# A nanobody against a fungal NAD(P)-binding protein

The target, an NAD(P)-binding domain-containing protein from Fungi incertae sedis: MRVLVIGGSGRIGQRVVKQLLGRGIEVRAIVRVTSSLPDTVSSDPKLAVVQASLLDMTVDDLATHVQDCDAVVCTLGHNMDYKNIPLLGIWASPRDLVTRATKMICDAIIKVKPVTPIRFVLLNTVGVMNPDGTDRHIRGKLENGLVTFMKTTVPPYADSVRSAEYISQQVGTNQTQWLEWSVVRPDGFIDGEVSEYTIEDSIRHPFYEAEKVTMSNIAHFMCELIESPAIWEKWKFKMPIIFDTNQPLKK

The starting nanobody: QVQLQESGGGLVQAGGSLRLSCAASGSNFIVLIFGWYRQAPGKEREFVAGIALDGRTLYADSVKGRFTISRDNDTVYLQMNSLKPEDTAVYYCAALVGDVDYGDSISSYWGQGTQVTVSS

Backbone model:
């Protein structure tokens, strides 16, 4: 089994790479800078590093890296440039980074036409609503208005929304011969080890009553989606919510 | 981890004013959106005001023209003028936070709340 990881230099991505290698899974990581991966994983013979900027690749280039993989994990996020905060915006990466990456990954898989469908796992956020609207009543009118404010004022949030809408609405189940997907939606990230976590179809409370999850638990579930046929069958074509089990629930 | 601490609540007569403050503390964070919410006894929590990093604001209709949200770095303020008994509630600070070193996570945090009581 080989997994392509995009965003492997980020906090969640580093944990995904480490856990995949620890499971005996071969990993190909596309990173902009080869030294961006931790020393604890960089010498593993199961890790292959491709130095490239995803934004400079063509779909054909990406397809060459996808063709021998069984799964793709995307944990890309936006970098901040806090030195320019007041007047110039703080985001160093393009506003559509994750959406563009999502489209490129899907297009590359479809171009490869793999004999067995490739599993695509996308990291997203609990702040993104269910595309079918099933959670609107839980989120309420106020949160729905806040979502509009966030889309215009927080570019990474808008990008997360657009990437999830693209994969769920435009890709959907139209390419199941070659491509299966799942979108993982954690809430607040915290440091910590793998522990007990819960997976749900939808939020239990409005996002302003946030639930926390360790980054190691997020990575663990993403690895379970890739390795376990039963877990994949349950969550393919869905957008599971993840949170740590032992948190106080808001009433 | 980010912590939010509200202050400035209290008892005030109708027509009076109060200024709430909320300070965010922690390491390697930036607050993208600050918000104020309130919850009166027996009622659901409701949005009051929000301010984005670029200075854009949003207000609930019930407080427009009376309340002003502002921010200075990691502190958000709510100036409440022309207070009415129906403004009586616990006021909560909320923050949508990004990580300075890794912009791939956006998390929400809440304060413990501060009581505002408006007597007639």
């Amino acid at each position: 089994m080989r997994v392509l990881v995009i965003g492997g230099s980020g906090r969640i991505g580093q944990r995904v790479v480490k856990q995949l290698l620890g499971r005996g899974i071969e990993v190909r990581a596309i990173v902009r800078v080869t030294s961006s991966l931790p020393d604890t994983v960089s010498s593993d013979p199961k890790l292959a590093v491709v130095q490239a900027s995803l934004l400079d690749m063509t779909v054909d280039d990406l397809a060459t890296h996808v063709q021998d993989c069984d799964a793709v994990v995307c944990t890309l996020g936006h970098n901040m440039d806090y030195k320019n905060i007041p007047l110039l915006g703080i985001w160093a990466s393009p506003r559509d980074l994750v959406t563009r990456a999502t489209k490129m990954i899907c297009d590359a898989i479809i171009k490869v036409k793999p004999v067995t469908p490739i599993r695509f796992v996308l990291l997203n956020t609990v702040g993104v609503m269910n595309p079918d609207g099933t959670d609107r009543h839980i989120r309420g009118k106020l949160e729905n208005g806040l979502v509009t404010f966030m889309k215009t004022t927080v570019p990474p949030y808008a990008d997360s929304v657009r990437s999830a809408e693209y994969i769920s609405q435009q890709v959907g189940t139209n390419q199941t011969q070659w491509l299966e997907w799942s979108v993982v939606r954690p809430d607040g990230f915290i440091d910590g080890e793998v522990s007990e976590y819960t997976i749900e179809d939808s939020i239990r409370h409005p996002f302003y009553e946030a639930e926390k999850v360790t980054m190691s638990n997020i990575a663990h579930f993403m690895c379970e989606l890739i390795e376990s046929p039963a877990i994949w069958e349950k969550w393919k074509f869905k957008m599971p919510i993840i949170f740590d089990t032992n948190q106080p629930l808001k009433k | 981890q980010v912590q939010l601490q509200e202050s400035g609540g209290g008892l005030v007569q109708a027509g009076g004013s109060l200024r709430l403050s909320c300070a965010a503390s922690g390491s390697n964070f930036i607050v993208l959106i600050f918000g104020w919410y309130r919850q009166a006894p027996g009622k659901e929590r409701e949005f009051v005001a929000g301010i984005a990093l670029d200075g854009r604001t949003l207000y609930a209709d019930s407080v427009k023209g009376r309340f002003t949200i502002s921010r200075d770095n990691d502190t958000v303020y709510l100036q409440m003028n022309s207070l009415k008994p129906e403004d009586t509630a616990v006021y909560y600070c909320a923050a949508l936070v990004g990580d300075v070193d890794y912009g791939d996570s956006i998390s929400s945090y809440w304060g413990q709340g501060t009581q505002v009581t408006v007597s007639s």

The site includes a hydrophobic helical face, with target Leu142, Phe149 and Met150, which the binder's CDR1, CDR2 and framework help cover. CDR3 reaches toward target Arg11, His78 and Phe189. Numbering runs sequentially along each chain and follows no antibody scheme.

All structures and binding outcomes here are computed predictions, with no assay behind them. Each candidate carries replacements in the binder and is compared with the baseline, the best design so far.

## The binder's loops around the site

In CDR3, Val100 rests against target Tyr82, while Ser107 grazes target Asp187, Gly188 and Phe189. Do V100D and S107D enhance binding?

No, predicted binding falls, and the candidate has no reliable pose. Either charge could be unwelcome, one beside an aromatic ring and the other near an acid.

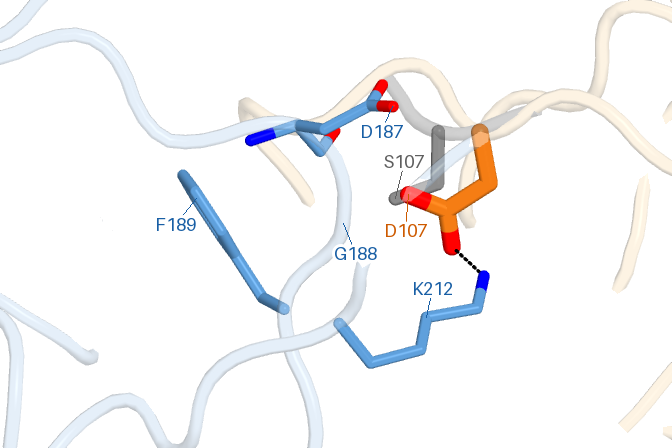
S107D near target Asp187, Phe189 and Lys212, with the old side chain gray, the new one orange and target residues blue. Only one of the repeated predictions is pictured each time, with dashes for its possible hydrogen bonds; some don't hold up in repeat predictions, and the text doesn't count them.

Leu58 in CDR2 lies against target Phe149. Does L58D retain, exceed or fall short of the baseline's binding?

It is predicted to fall short, with no dependable placement on the target. A carboxylate is probably a poor substitute for leucine against a nonpolar ring.

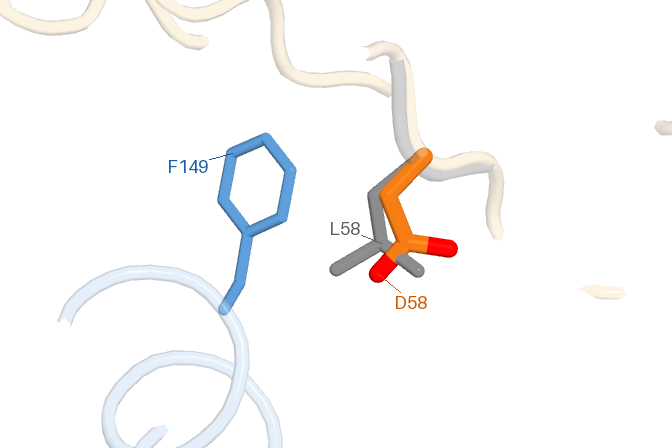
L58D beside target Phe149, with the candidate overlaid on the baseline's pose.

Leu32 in CDR1 touches target Trp91 and Val154. Does L32M sacrifice binding strength?

No, predicted strength is preserved. Methionine keeps both partners, suggesting that either hydrophobic shape fits. The baseline stays.

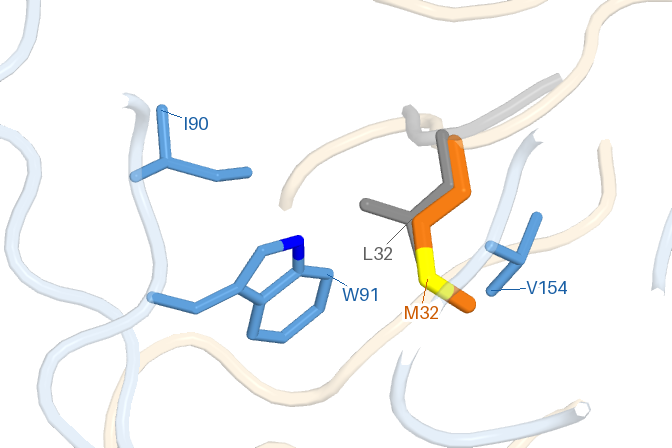
L32M among target Ile90, Trp91 and Val154.

Arg56 in CDR2 contacts target Thr152 and Thr153, hydrogen-bonding to the former's backbone. The backbone of Ser108 in CDR3 bonds to target Lys212. Do R56Y and S108E enhance binding?

No, predicted binding drops sharply, and the pose is uncertain. Losing arginine's hydrogen bond could matter, as could placing glutamate near target Asp187 and Glu209.

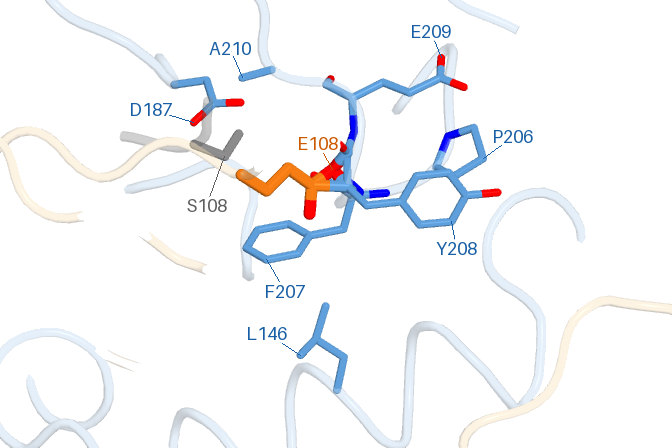
S108E near target Asp187, Phe207, Tyr208 and Glu209.

Ile51 in CDR2 only brushes target Phe149, as Tyr109 in CDR3 does target Lys212. Do I51L and Y109Q retain, exceed or fall short of the baseline's binding?

They retain it in the model. Both contacts remain marginal, which probably explains the tolerance. Neither replacement is kept.

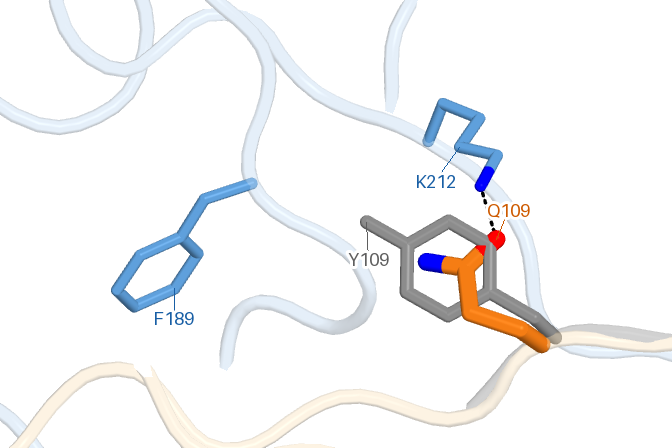
Y109Q near target Phe189 and Lys212.

## CDR3 and the target's loops

Binder Asp104 sits against target Gly77 and shares a backbone hydrogen bond with target His78, while binder Ser108 bonds to target Lys212. Do D104Q and S108K sacrifice binding strength?

No, predicted strength improves, and this candidate becomes the baseline. Gln104 hydrogen-bonds to the backbone of target Leu76. Lys108 forms a salt bridge with target Asp187 and bonds to the backbone of target Phe207. Both look like good polar matches, but their contributions cannot be separated.

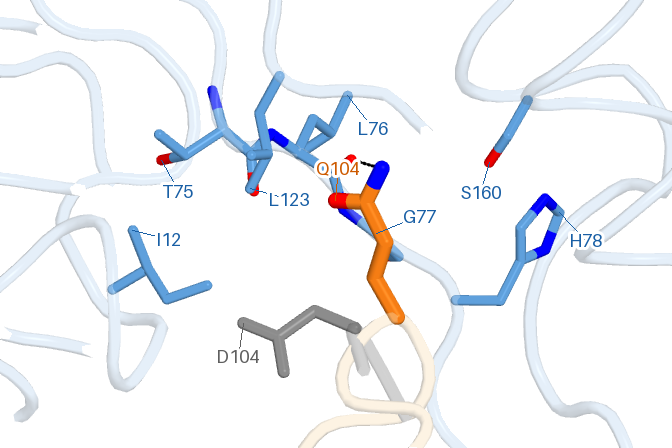
D104Q near target Leu76, Gly77, His78 and Ser160.

Binder Val100 now touches target Met80 and Tyr82. Does V100I enhance binding?

No, predicted binding is essentially unaltered. Isoleucine contacts only Tyr82, so the extra carbon apparently adds nothing useful. Valine stays.

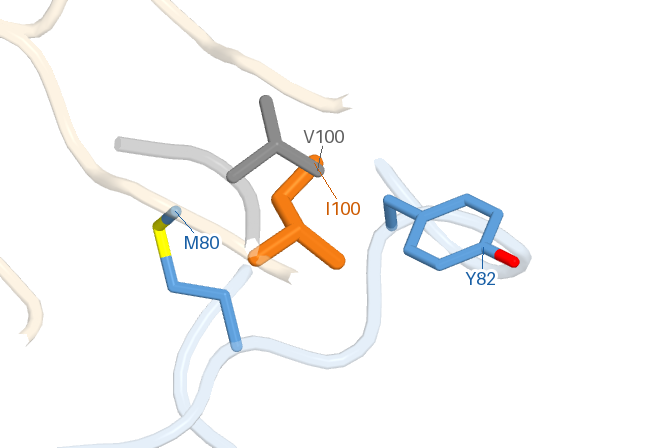
V100I beside target Met80 and Tyr82.

Binder Gly103 shares a backbone hydrogen bond with target His78, and binder Ile51 still skims target Phe149. Do I51L and G103S retain, exceed or fall short of the baseline's binding?

The prediction falls short. Ser103 bonds to the His78 backbone and touches target Asn79, but binder Lys108 loses its bond to target Phe207. Since I51L was tolerated in another pairing, suspicion falls on serine, which may constrain the loop.

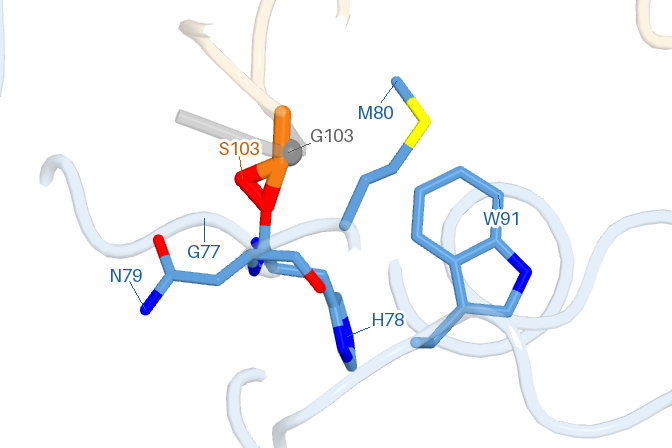
G103S near target His78, Asn79 and Met80.

## The hydrophobic face and its border

Gly50 in CDR2 hardly reaches target Phe149, while binder Lys108 engages target Asp187 and Phe207. Do G50M and K108G sacrifice binding strength?

No, computed strength improves, and both enter the baseline. The pose shifts. Met50 lies against target Leu146 and Phe149, and Gly108 makes backbone-to-backbone hydrogen bonds with target Phe207, Glu209 and Ala210. Filling a hydrophobic gap and letting two backbones approach may together outweigh the lost salt bridge.

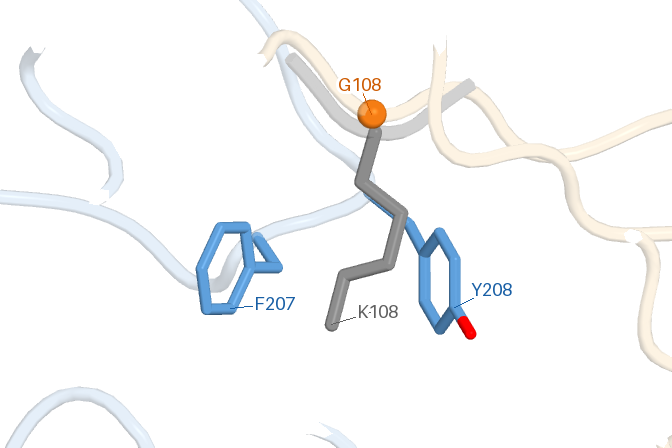
K108G near target Phe207 and Tyr208, with the previous binder overlaid on the new pose.

Binder Arg56 bonds to the backbone of target Thr152 and touches Thr153, while Gly98 in CDR3 grazes target Met80. Do R56L and G98I enhance binding?

No, predicted binding is greatly reduced. Leu56 finds no stable partner. Ile98 reaches target Met80 and Trp91, but binder Ile33 and Met50 each lose a hydrophobic contact. Both candidates lacking Arg56 fare badly, which suggests it matters, though each carries a second replacement.

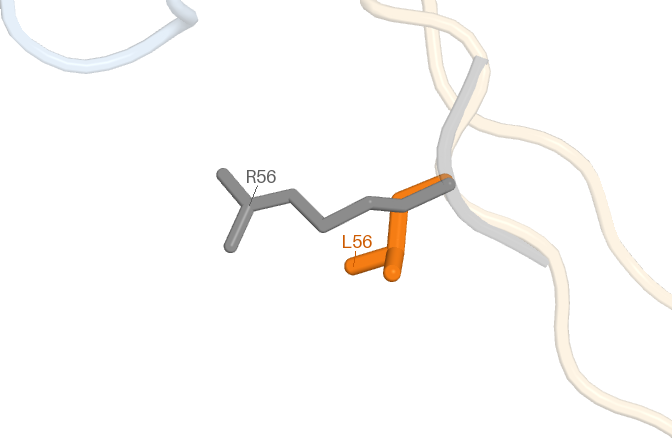
R56L, with the baseline overlaid on the candidate's pose and no target residue near enough to draw.

Leu96 in CDR3 nestles among target Leu146, Met150, Phe207 and Tyr208. Does L96I retain, exceed or fall short of the baseline's binding?

It is predicted to exceed it and becomes the baseline. Isoleucine keeps all four partners, while binder Ile106 gains contacts with target Gly127 and Phe207. Branching nearer the backbone may help seat CDR3.

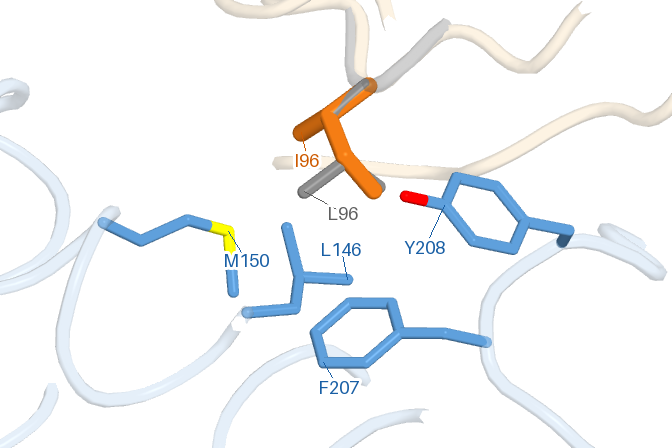
L96I among target Leu146, Met150, Phe207 and Tyr208.

Thr57 in CDR2 lies at the fringe of target Phe149. Does T57Y sacrifice binding strength?

No, modelled strength is preserved. Tyrosine scarcely reaches Phe149 either, so its ring probably goes unused. Threonine stays.

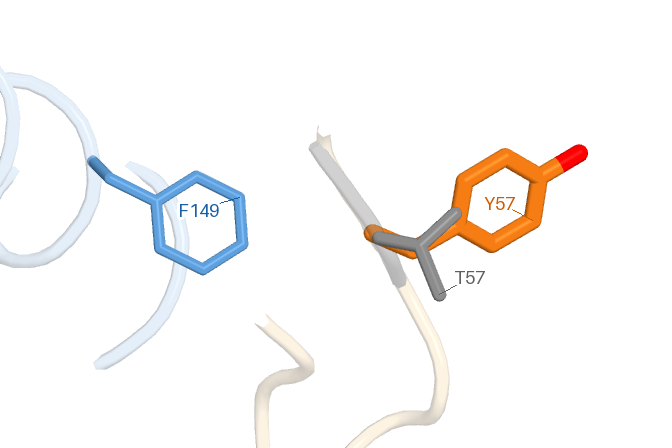
T57Y near target Phe149.

## The middle of CDR3

Binder Tyr102 fits among target Ile12, Leu76, Gly77, Leu123 and Phe189, and hydrogen-bonds to the backbone of target Arg11 and Ile12. Does Y102N enhance binding?

No, predicted binding is reduced. Asparagine keeps only the Phe189 contact. It is probably too short and polar to fill the pocket and reach those backbone groups.

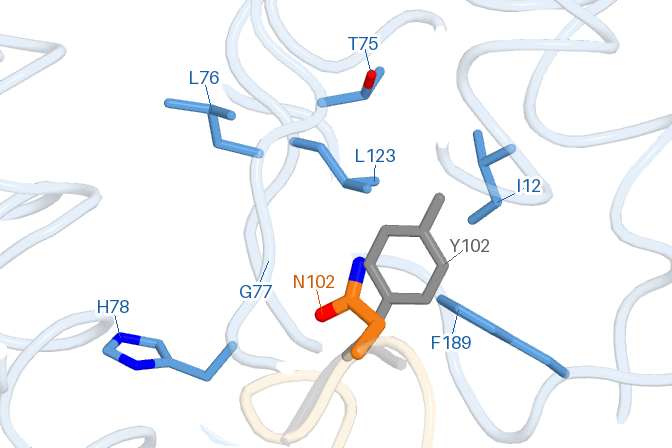
Y102N among target Ile12, Leu76, Leu123 and Phe189.

Binder Gln104 hydrogen-bonds with target Leu76, His78 and Ser160, while binder Gly108 pairs with the backbone of target Phe207, Glu209 and Ala210. Do Q104D and G108S, which restore the starting residues, retain, exceed or fall short of the baseline's binding?

They fall short in the model. Of those partners, Asp104 keeps only His78. Ser108 bonds to the backbone of target Phe207 and Tyr208, losing Glu209 and Ala210. Either loss could be responsible.

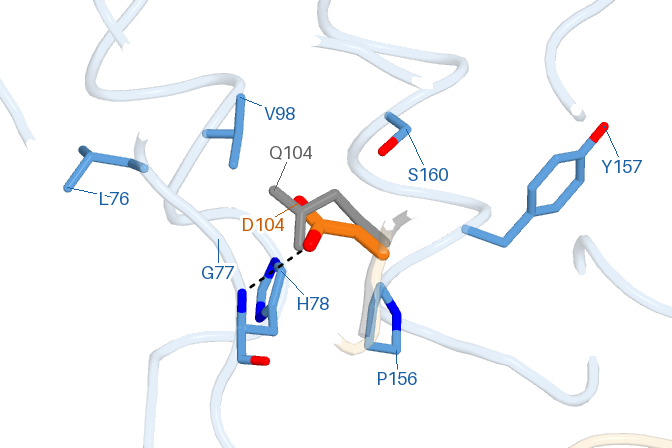
Q104D near target Leu76, His78, Pro156 and Ser160.

Binder Ile106 touches target Gly127, Met150, Tyr157 and Phe207, and its backbone bonds to target Thr125. Does I106V sacrifice binding strength?

No, predicted strength is preserved. Valine loses Gly127 and Met150 but keeps the hydrogen bond and both aromatic partners, which may suffice. The baseline keeps isoleucine.

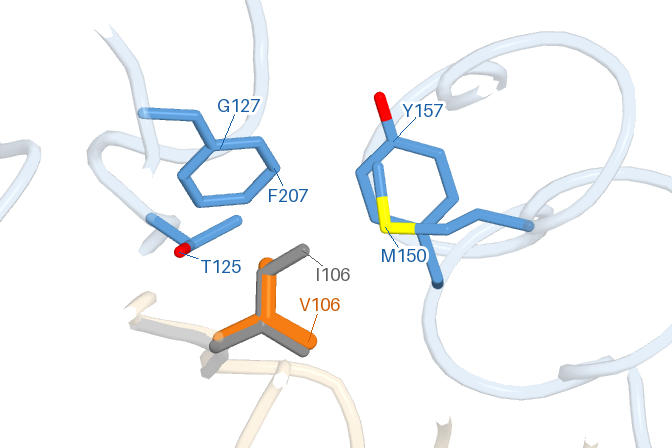
I106V among target Thr125, Met150, Tyr157 and Phe207.

## What this target wants from a binder

The best design carries G50M, L96I, D104Q and S108G. It is predicted to bind far better than the starting nanobody, with a confidently modelled interface.

Its sequence: QVQLQESGGGLVQAGGSLRLSCAASGSNFIVLIFGWYRQAPGKEREFVAMIALDGRTLYADSVKGRFTISRDNDTVYLQMNSLKPEDTAVYYCAAIVGDVDYGQSISGYWGQGTQVTVSS

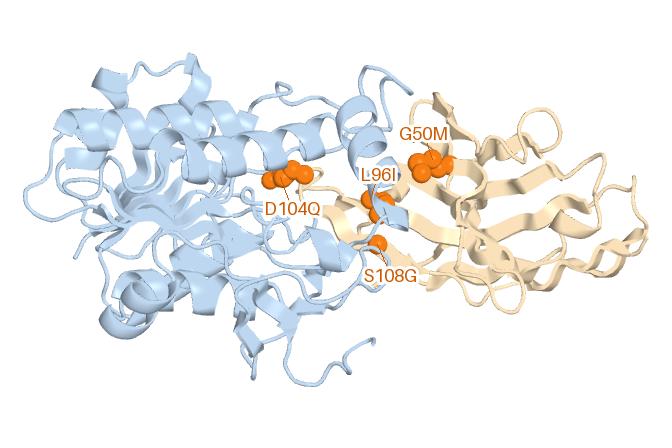
The final complex, with the target pale blue, the binder pale orange and the side chains changed from the start as orange spheres.

The predictions favor nonpolar side chains over the helical face around target Leu146, Phe149 and Met150, supplied by binder Ile33, Met50, Leu58 and Ile96. Framework Tyr37 and Trp110 extend that cover to target Leu142 and Tyr208.

In CDR3, they favor tyrosine at 102, filling a pocket while bonding to target backbone. With less certainty, because the replacements came in pairs, they favor glutamine at 104, glycine at 103 and 108, and keeping Arg56 in CDR2. Binder Asp99 and Asp101 form salt bridges with target Arg11, though neither is varied here.

Similar hydrophobic residues are tolerated at binder positions 32, 100 and 106, and changes at the peripheral 51, 57 and 109 bring no predicted gain. The predictions argue against aspartate at 58 and a small polar residue at 102, and suggest caution with new acids at 100, 107 or 108.